# Fitting a helical minibinder to a metallopeptidase surface

A binder at this site has to cover greasy, partly aromatic surface while accommodating the charged side chains and histidines beside it. The chemical problem is to match both in shape and polarity from a compact helical scaffold. The target is a metallopeptidase family protein from Candidatus Paracaedibacteraceae, possibly a single domain of it, and the binder has 67 residues. All structures and outcomes here are predictions, with no affinity measurements behind them.

Target sequence: MTGKKTKLRVVGGRNTMAEMPDLADLYTLAYKTLSSLPEKFKPFVKNLLVRIENFADDDTIKNLRLNDKYDLLGLYRGVPLPLKATPNSSNLPDIIYLYRCPLIKYASENSEKIEEIVHHVMIHEIGHHFGYSDNDTDWINCFEDGGRNRD

Starting binder: NSAYKYLMRFFAYAYKAYAPDDKKMKELYEKMKKLFENDEDEEELDETIDEFVDLIVEFIEKKAKKQ

In silico complex, binder last:
Amino acid sequence: MTGKKTKLRVVGGRNTMAEMPDLADLYTLAYKTLSSLPEKFKPFVKNLLVRIENFADDDTIKNLRLNDKYDLLGLYRGVPLPLKATPNSSNLPDIIYLYRCPLIKYASENSEKIEEIVHHVMIHEIGHHFGYSDNDTDWINCFEDGGRNRD
Amino acid sequence: NSAYKYLMRFFAYAYKAYAPDDKKMKELYEKMKKLFENDEDEEELDETIDEFVDLIVEFIEKKAKKQ
Repeated sequence: MTGKKTKLRVVGGRNTMAEMPDLADLYTLAYKTLSSLPEKFKPFVKNLLVRIENFADDDTIKNLRLNDKYDLLGLYRGVPLPLKATPNSSNLPDIIYLYRCPLIKYASENSEKIEEIVHHVMIHEIGHHFGYSDNDTDWINCFEDGGRNRD
Repeated sequence: NSAYKYLMRFFAYAYKAYAPDDKKMKELYEKMKKLFENDEDEEELDETIDEFVDLIVEFIEKKAKKQ
């Protein structure tokens, strides 16, 4: 929803995200996640780029076999670190895409702060860069918080 | 604190992907988890994280290998 002169309202009532994050806000949050990595990990991500777009393009949605462009919050496009160990590693950039409108809708529908959602999605996409399993069920098994969440 | 929450998730991925069968890495990962969950000794948690990071980087480098 973008028009000020329309009667359209953001789903979920009020725009409680303190002015709806723009692309620059999301970019700042994404790089805050990268900056939070321990110093010894930073050489592994120094050439990892972040792009923020309102939505993935139609070809991306089609190629991922998604029915709804709101279903895609982020995407890693690159060669994961384990595959870069080959002599034929590409010099193409590794890029994390974040999709603004899906992120905002997801945060609103789940009553979560946009900052938390961006950090979660960024950690997931950084994980792809490090070559962890693509199976979402497997990532739950890899991250087992057996007790209470801190904070 | 929420910064550690995201880092613990990242460390879980790294441990599982690069060193799931290493006894020392398992010990360090489980110690980090307990210290984080108990929220009692931030200095010991930081020291354990530093040790985990030092070692896991070696596993990551071997697998990526400059090779």

The binder began with helices 1 and 3 against the target. Its Phe10 lay among the target's Leu37, Phe41, Ile123, Ile126 and Phe130, while helix 3 ran past the target's Lys40, Phe41 and Phe44. Each candidate was made from, and compared with, the best design so far, called the template. Swaps always refer to binder residues.

## 1. Tyr13Met

Tyr13, on helix 1, rested against the target's Tyr132. Changing it to methionine was predicted to be beneficial, and this candidate became the template. Met13 kept that contact, while binder Lys5 gained a salt bridge to the target's Glu116 and Ile60 reached the target's Phe41. A flexible, nonpolar chain may fit here more easily than a rigid ring.

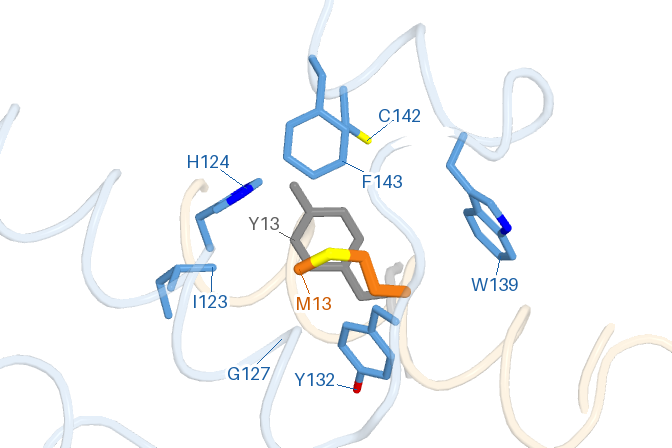
Tyr13Met near the target's Ile123, Tyr132 and Trp139, with the old side chain gray, the new one orange and target residues blue. Here and below, any dashes link polar atoms that lie close in one sampled model; the description keeps to bonds found in a majority of the models.

## 2. Leu7Ala, Tyr15Trp, Ile60Lys and Glu61Tyr

On helix 1, Leu7 touched the target's Leu37 and Tyr15 had no steady partner. On helix 3, Ile60 met the target's Phe41, Phe44 and Phe130, and Glu61 met Phe44. With all four swapped, the modelled interface deteriorated sharply, and the binder could not be placed reliably. Putting a charge among aromatic rings at position 60 is a plausible cause, but no swap was tested alone.

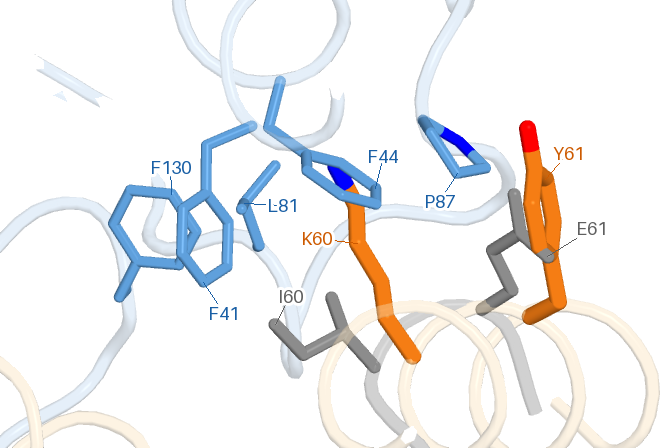
Ile60Lys and Glu61Tyr, laid onto the template's pose, near the target's Phe41, Phe44 and Phe130.

## 3. Lys16Val

Lys16, on helix 1, lay against the target's Trp139. With valine there, the candidate was less likely to bind, by the model. Val16 only grazed the target's Asp136, and binder Phe10, Phe11 and Tyr18 each lost a nonpolar contact, although helix 3 gained contacts. Valine probably lacks the reach of lysine, and it is also less suited to a helix.

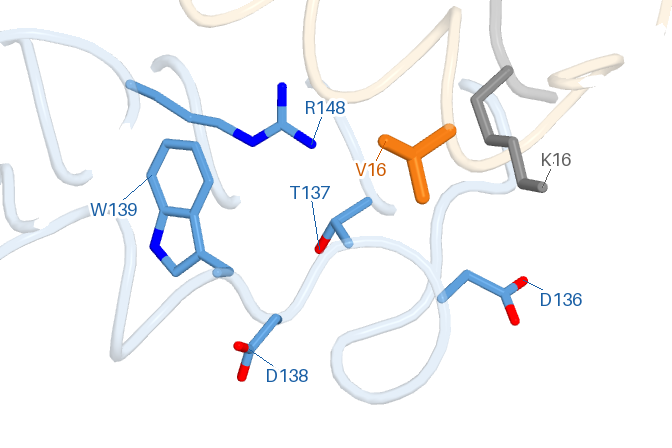
Lys16Val beside the target's Asp136, Asp138 and Trp139.

## 4. Tyr6Glu, Ile60Asp, Ala64Arg and Lys65Arg

Tyr6, on helix 1, hydrogen-bonded to the target's Glu116 and leaned on His119, His120 and Ile123. Ile60 sat among the target's phenylalanines, Ala64 touched its Pro87, and Lys65, just beyond helix 3, brushed its Ala85. The four swaps together were predicted to be strongly deleterious, leaving no dependable binding pose. As in candidate 2, position 60 had received a charge, which would be costly to bury, though the other swaps may have contributed.

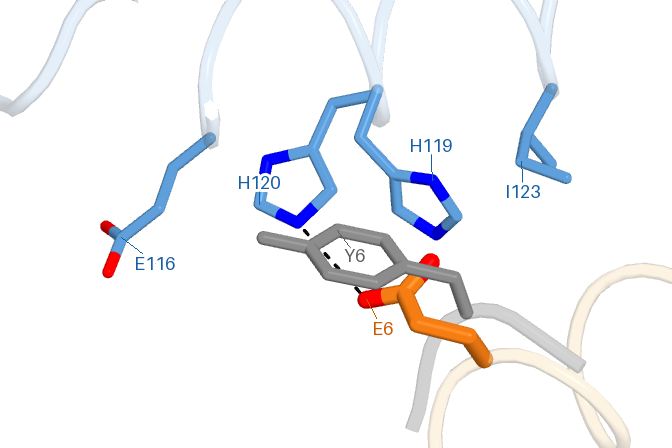
Tyr6Glu near the target's Glu116, His119, His120 and Ile123.

## 5. Ala17Ser

Ala17, on helix 1, touched the target's Tyr132. The modelled interaction got weaker with serine. Ser17 still met Tyr132, but binder Phe10, Val57 and Ile60 lost touch with the target's Leu37, Lys40 and Phe41, respectively. A hydroxyl may suit this aromatic neighbour less well than a plain methyl, though that does not explain the distant losses.

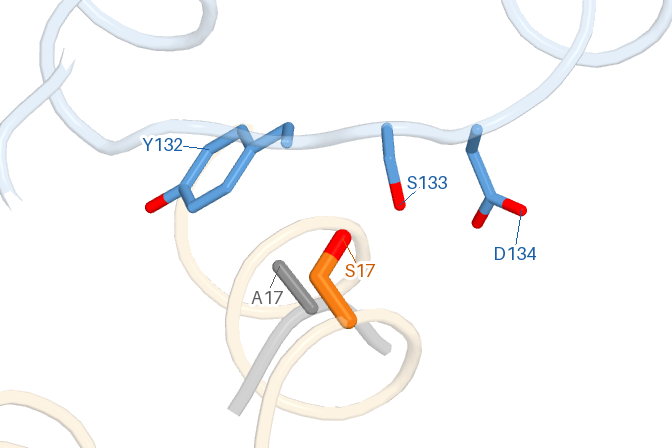
Ala17Ser beside the target's Tyr132, Ser133 and Asp134.

## 6. Phe10Lys, Ala12Glu, Lys16Arg and Gln67Glu

Phe10 occupied the target's hydrophobic patch, Ala12 and Lys16 touched its Trp139, and the terminal Gln67 skimmed its Ala85. This combination was predicted to be deleterious. The binder adopted a different pose, with Lys10 against the target's Tyr31, Glu67 against its Asn91, and no steady partners for Glu12 or Arg16. Losing the central ring probably released the original pose, but the four swaps cannot be separated.

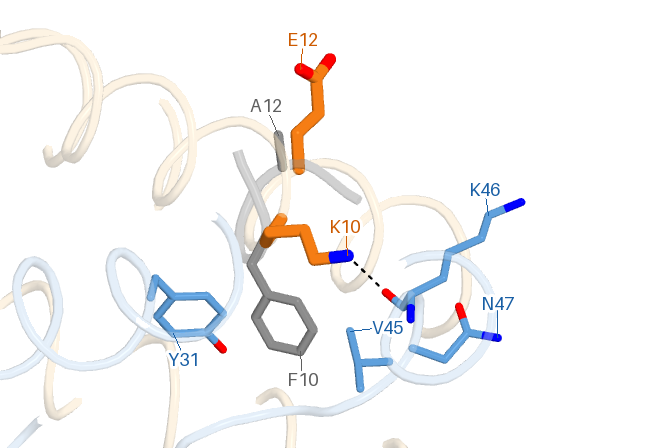
Phe10Lys and Ala12Glu, with the old binder laid onto the candidate's pose, near the target's Tyr31, Val45, Lys46 and Asn47.

## 7. Met13Gln

Met13 lay against the target's Tyr132. Glutamine in its place weakened the modelled interaction. Gln13 touched both Tyr132 and Trp139 of the target, while binder Phe10 and Ile60 each gave up a nonpolar contact. Since glutamine is about as long and flexible as methionine, its polar amide is the likely drawback.

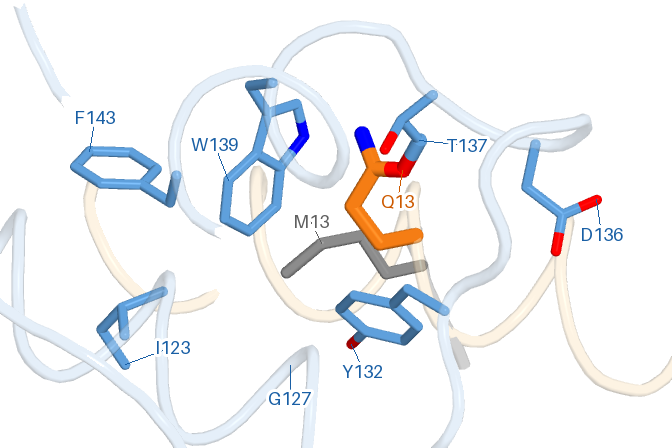
Met13Gln near the target's Ile123, Tyr132 and Trp139.

## 8. Ala12Ser

Ala12, on helix 1, touched the target's Trp139. The modelled interface improved with serine, and the swap was carried forward. Ser12 had no steady partner itself, but binder Arg9 reached the target's His120, and Met13 reached its His124 and Gly127. The helix may have settled a little differently, making the benefit indirect.

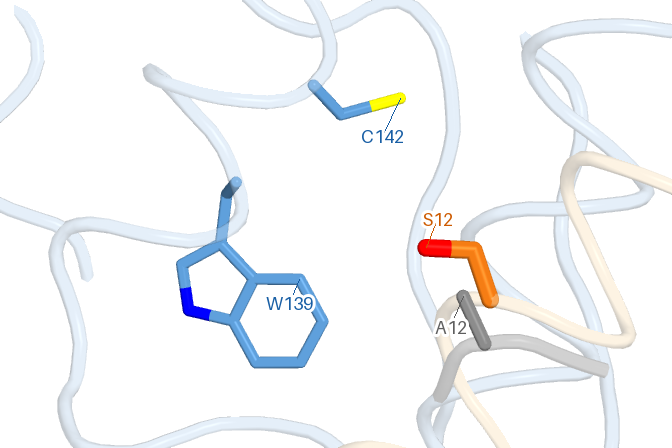
Ala12Ser near the target's Trp139 and Cys142.

## 9. Ala14Leu

Ala14, on helix 1, made no lasting contact with the target. Leucine made the candidate more likely to bind, by the model, and it became the template. Leu14 reached the target's Phe41 and Phe130, while binder Ile60 lost its contact with Phe41. The larger aliphatic side chain apparently filled space that alanine had left empty beside the rings.

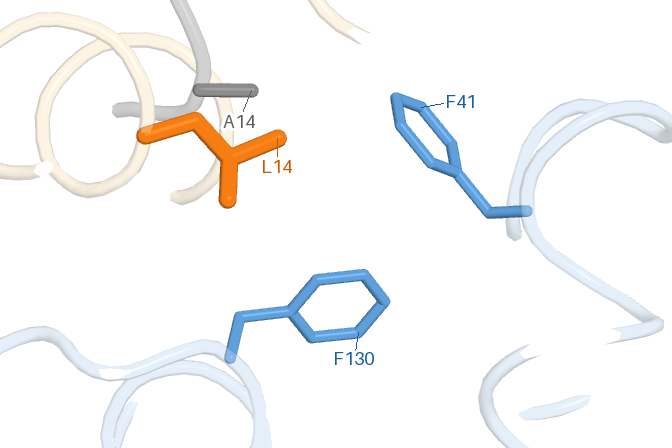
Ala14Leu with the target's Phe41 and Phe130.

## 10. Phe11Lys

Phe11, on helix 1, covered the target's Pro38 and Phe41. Lysine here was predicted to be highly deleterious. Lys11 held neither contact and found no replacement. These target residues offer no partner for a charge, so the swap probably gave up hydrophobic burial for nothing.

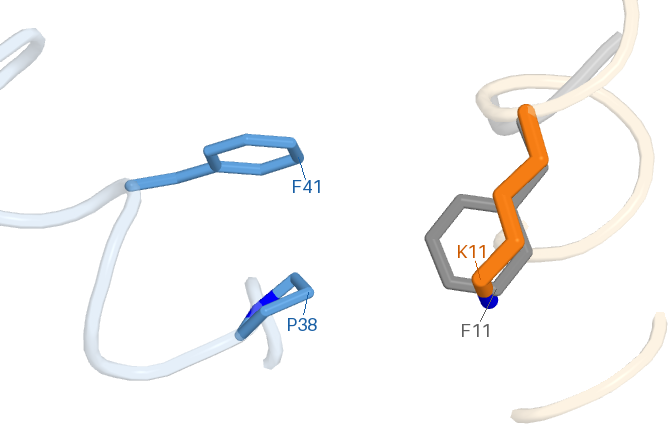
Phe11Lys beside the target's Pro38 and Phe41.

## 11. Tyr6Glu

In this template, Tyr6 rested on the target's His119, His120 and Ile123. Glutamate alone was predicted to be neutral, and tyrosine stayed. Glu6 still touched both histidines and hydrogen-bonded to His120, as did binder Arg9, while both lost Ile123. Polar contacts seem to have offset the lost packing. This suggests that the other swaps drove the result in candidate 4, although its template differed.

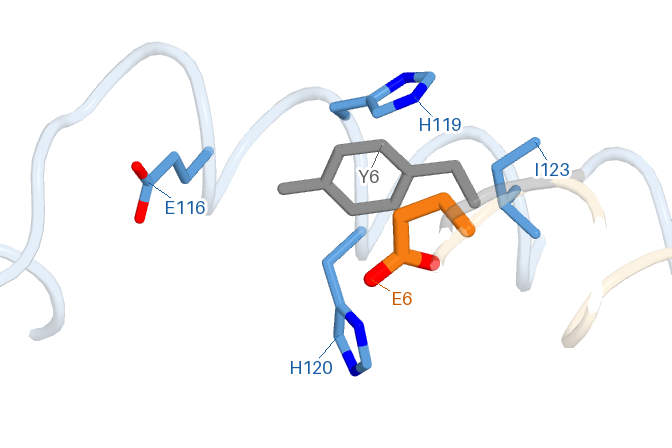
Tyr6Glu with the target's Glu116, His119, His120 and Ile123.

## 12. Phe10Trp

Phe10 was surrounded by the target's Leu37, Phe41, Ile123, Ile126 and Phe130. With tryptophan, the modelled interaction became much weaker. Trp10 touched the same residues, and the binder even gained contacts elsewhere, so the contacts do not explain the result. The larger indole may crowd the patch or bury its NH without a partner.

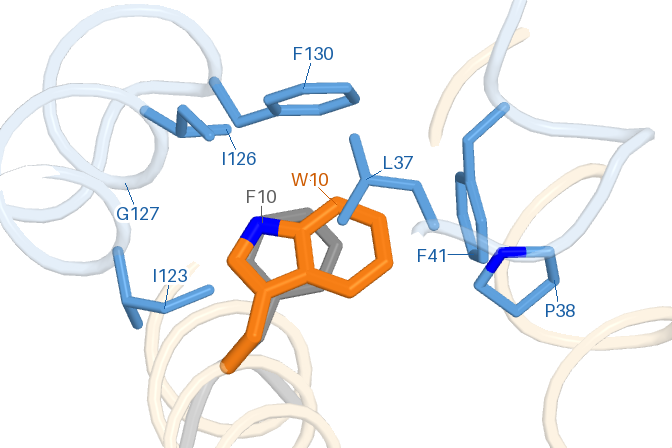
Phe10Trp among the target's Leu37, Phe41, Ile123, Ile126 and Phe130.

## 13. Phe11Leu, Ala17Glu, Lys33Ile and Ile60Thr

Phe11 touched the target's Pro38 and Phe41, Ala17 its Tyr132, and Ile60 its Phe44 and Phe130. Lys33, on helix 2, had no steady partner. The candidate carrying all four swaps was far less likely to bind, by the model. Leu11 kept only Phe41, Thr60 kept only Phe44, Glu17 shifted to the target's Gly131, and Ile33 stayed clear. Thinner nonpolar coverage at several places is a reasonable explanation, with no single swap shown to be responsible.

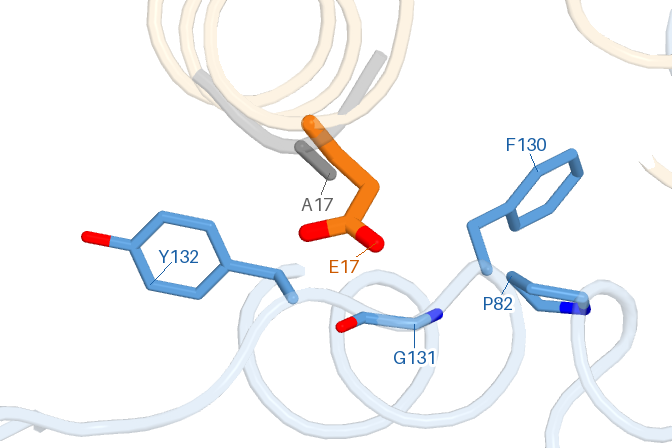
Ala17Glu near the target's Phe130, Gly131 and Tyr132.

## 14. Arg9Ile

Arg9, on helix 1, touched the target's Ile123. Isoleucine left the modelled interaction about the same and was not adopted. Ile9 met the target's His120 as well as Ile123, suggesting that this position can use a nonpolar side chain and does not depend on arginine's charge.

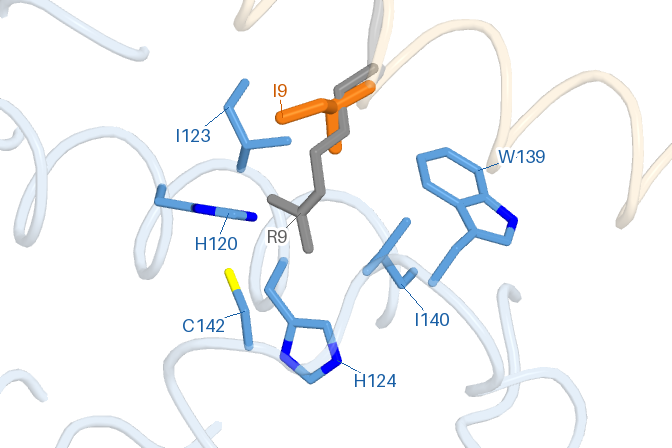
Arg9Ile near the target's His120, Ile123 and His124.

## 15. Lys33Gln

Lys33, on helix 2, had no regular contact with the target. Glutamine was predicted to be neutral, and the template stood. Gln33 also stayed off the interface, where exchanging one polar side chain for another would be expected to matter little.

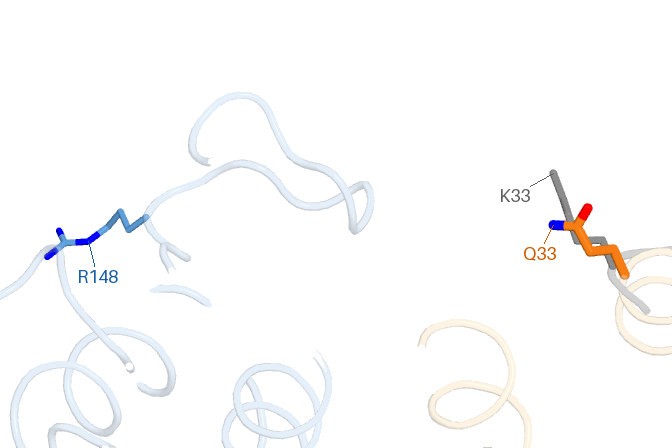
Lys33Gln shown with the target's Arg148.

## 16. Leu14Tyr

Leu14 touched the target's Phe41 and Phe130. Tyrosine caused the modelled interface to deteriorate greatly. Tyr14 kept only Phe130, and binder Phe10 and Phe11 lost the target's Leu37 and Pro38, respectively. New hydrogen bonds from binder Tyr6 and Tyr18 did not compensate. The space that alanine underfilled is probably too tight or too nonpolar for a phenol.

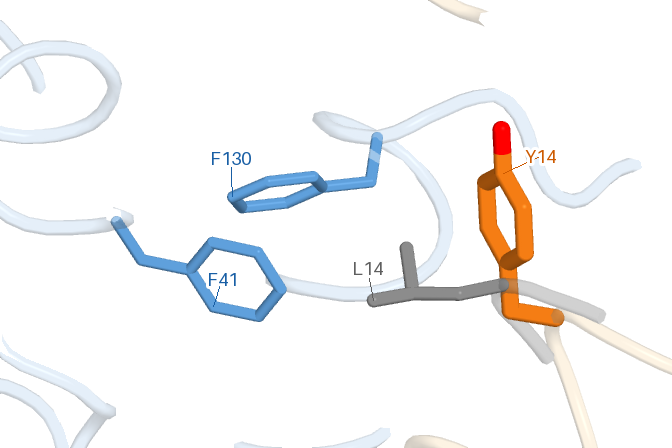
Leu14Tyr with the target's Phe41 and Phe130.

## 17. Ile56Leu

Ile56, on helix 3, lay against the target's Phe41. The swap to its isomer leucine was predicted to be deleterious. Leu56 still touched Phe41, and contacts were added elsewhere, so no lost interaction accounts for this. Isoleucine's branching may simply fit better against the ring or the binder's own core.

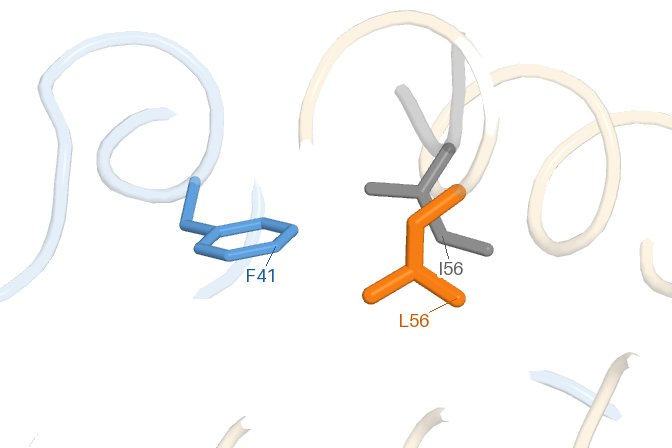
Ile56Leu beside the target's Phe41.

## 18. Arg9Trp, Ala17Val, Lys33Arg and Val53Ile

Arg9 touched the target's Ile123, Ala17 its Tyr132, and Val53, on helix 3, its Pro38, Lys40 and Phe41. Lys33 had no steady partner. Together these swaps strengthened the modelled interaction, and all were kept.

Trp9 spread across the target's His120, Ile123, His124 and Cys142, and Val17 added its Gly131. Ile53 retained valine's partners, and Arg33 remained off the interface. Binder Tyr6 regained its hydrogen bond to the target's Glu116, though Phe10, Phe11 and Met13 each shed a contact. Broader coverage by the indole is a plausible contributor, but none of these swaps was isolated.

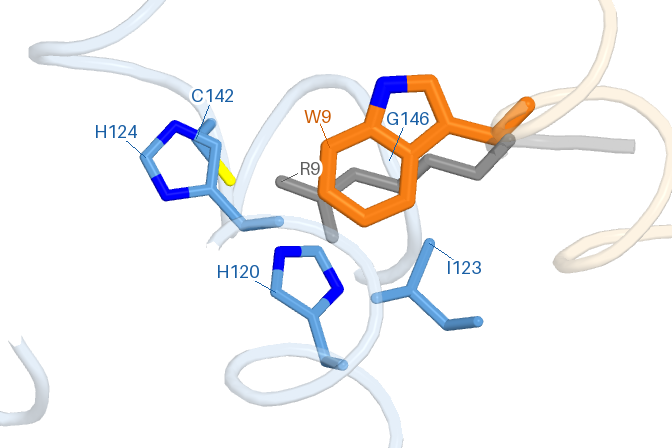
Arg9Trp with the target's His120, Ile123, His124 and Cys142.

## The resulting design

Candidate 18 was the best overall, with a confidently modelled interface, and was predicted to be far more likely to bind than the start. It carried Arg9Trp, Ala12Ser, Tyr13Met, Ala14Leu, Ala17Val, Lys33Arg and Val53Ile.

Final binder: NSAYKYLMWFFSMLYKVYAPDDKKMKELYEKMRKLFENDEDEEELDETIDEFIDLIVEFIEKKAKKQ

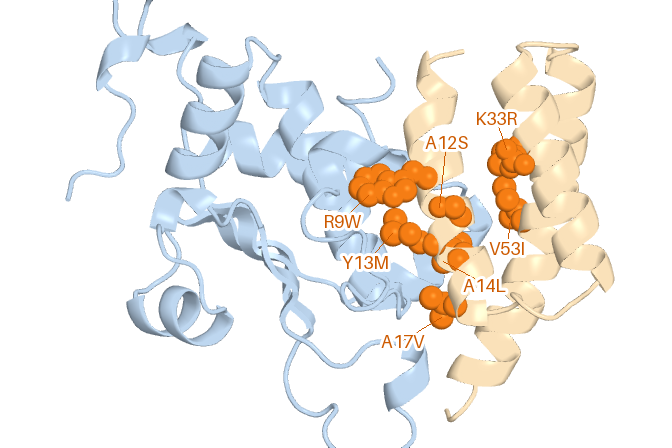
The final complex, with the target pale blue, the binder pale orange and side chains that differ from the start as orange spheres.

## What this target wants

The predictions favored closely fitted nonpolar side chains around the target's Phe41 and Phe130. On binder helix 1, that meant phenylalanine at 10 and 11 and leucine at 14. On helix 3, isoleucine was preferred to leucine at 56, and Ile53, Val57 and Ile60 extended the cover over the target's Phe41 and its neighbours. Binder Tyr18 hydrogen-bonded to the backbone of the target's Phe130, and Asp54 formed a salt bridge with its Lys40, though neither was varied.

Near the target's Tyr132 and Trp139, the model favored methionine at binder position 13, serine over alanine at 12, lysine over valine at 16, and alanine over serine at 17. The histidine side was more permissive, accepting tyrosine or glutamate at 6 and arginine or isoleucine at 9. Trp9 and Val17 were supported only as part of a combination.

The predictions argued against oversized rings at 10 and 14, lysine at 11 and a polar amide at 13. Charge at 10 and charged or polar residues at 60 also looked unfavorable, although that evidence came only from combined swaps.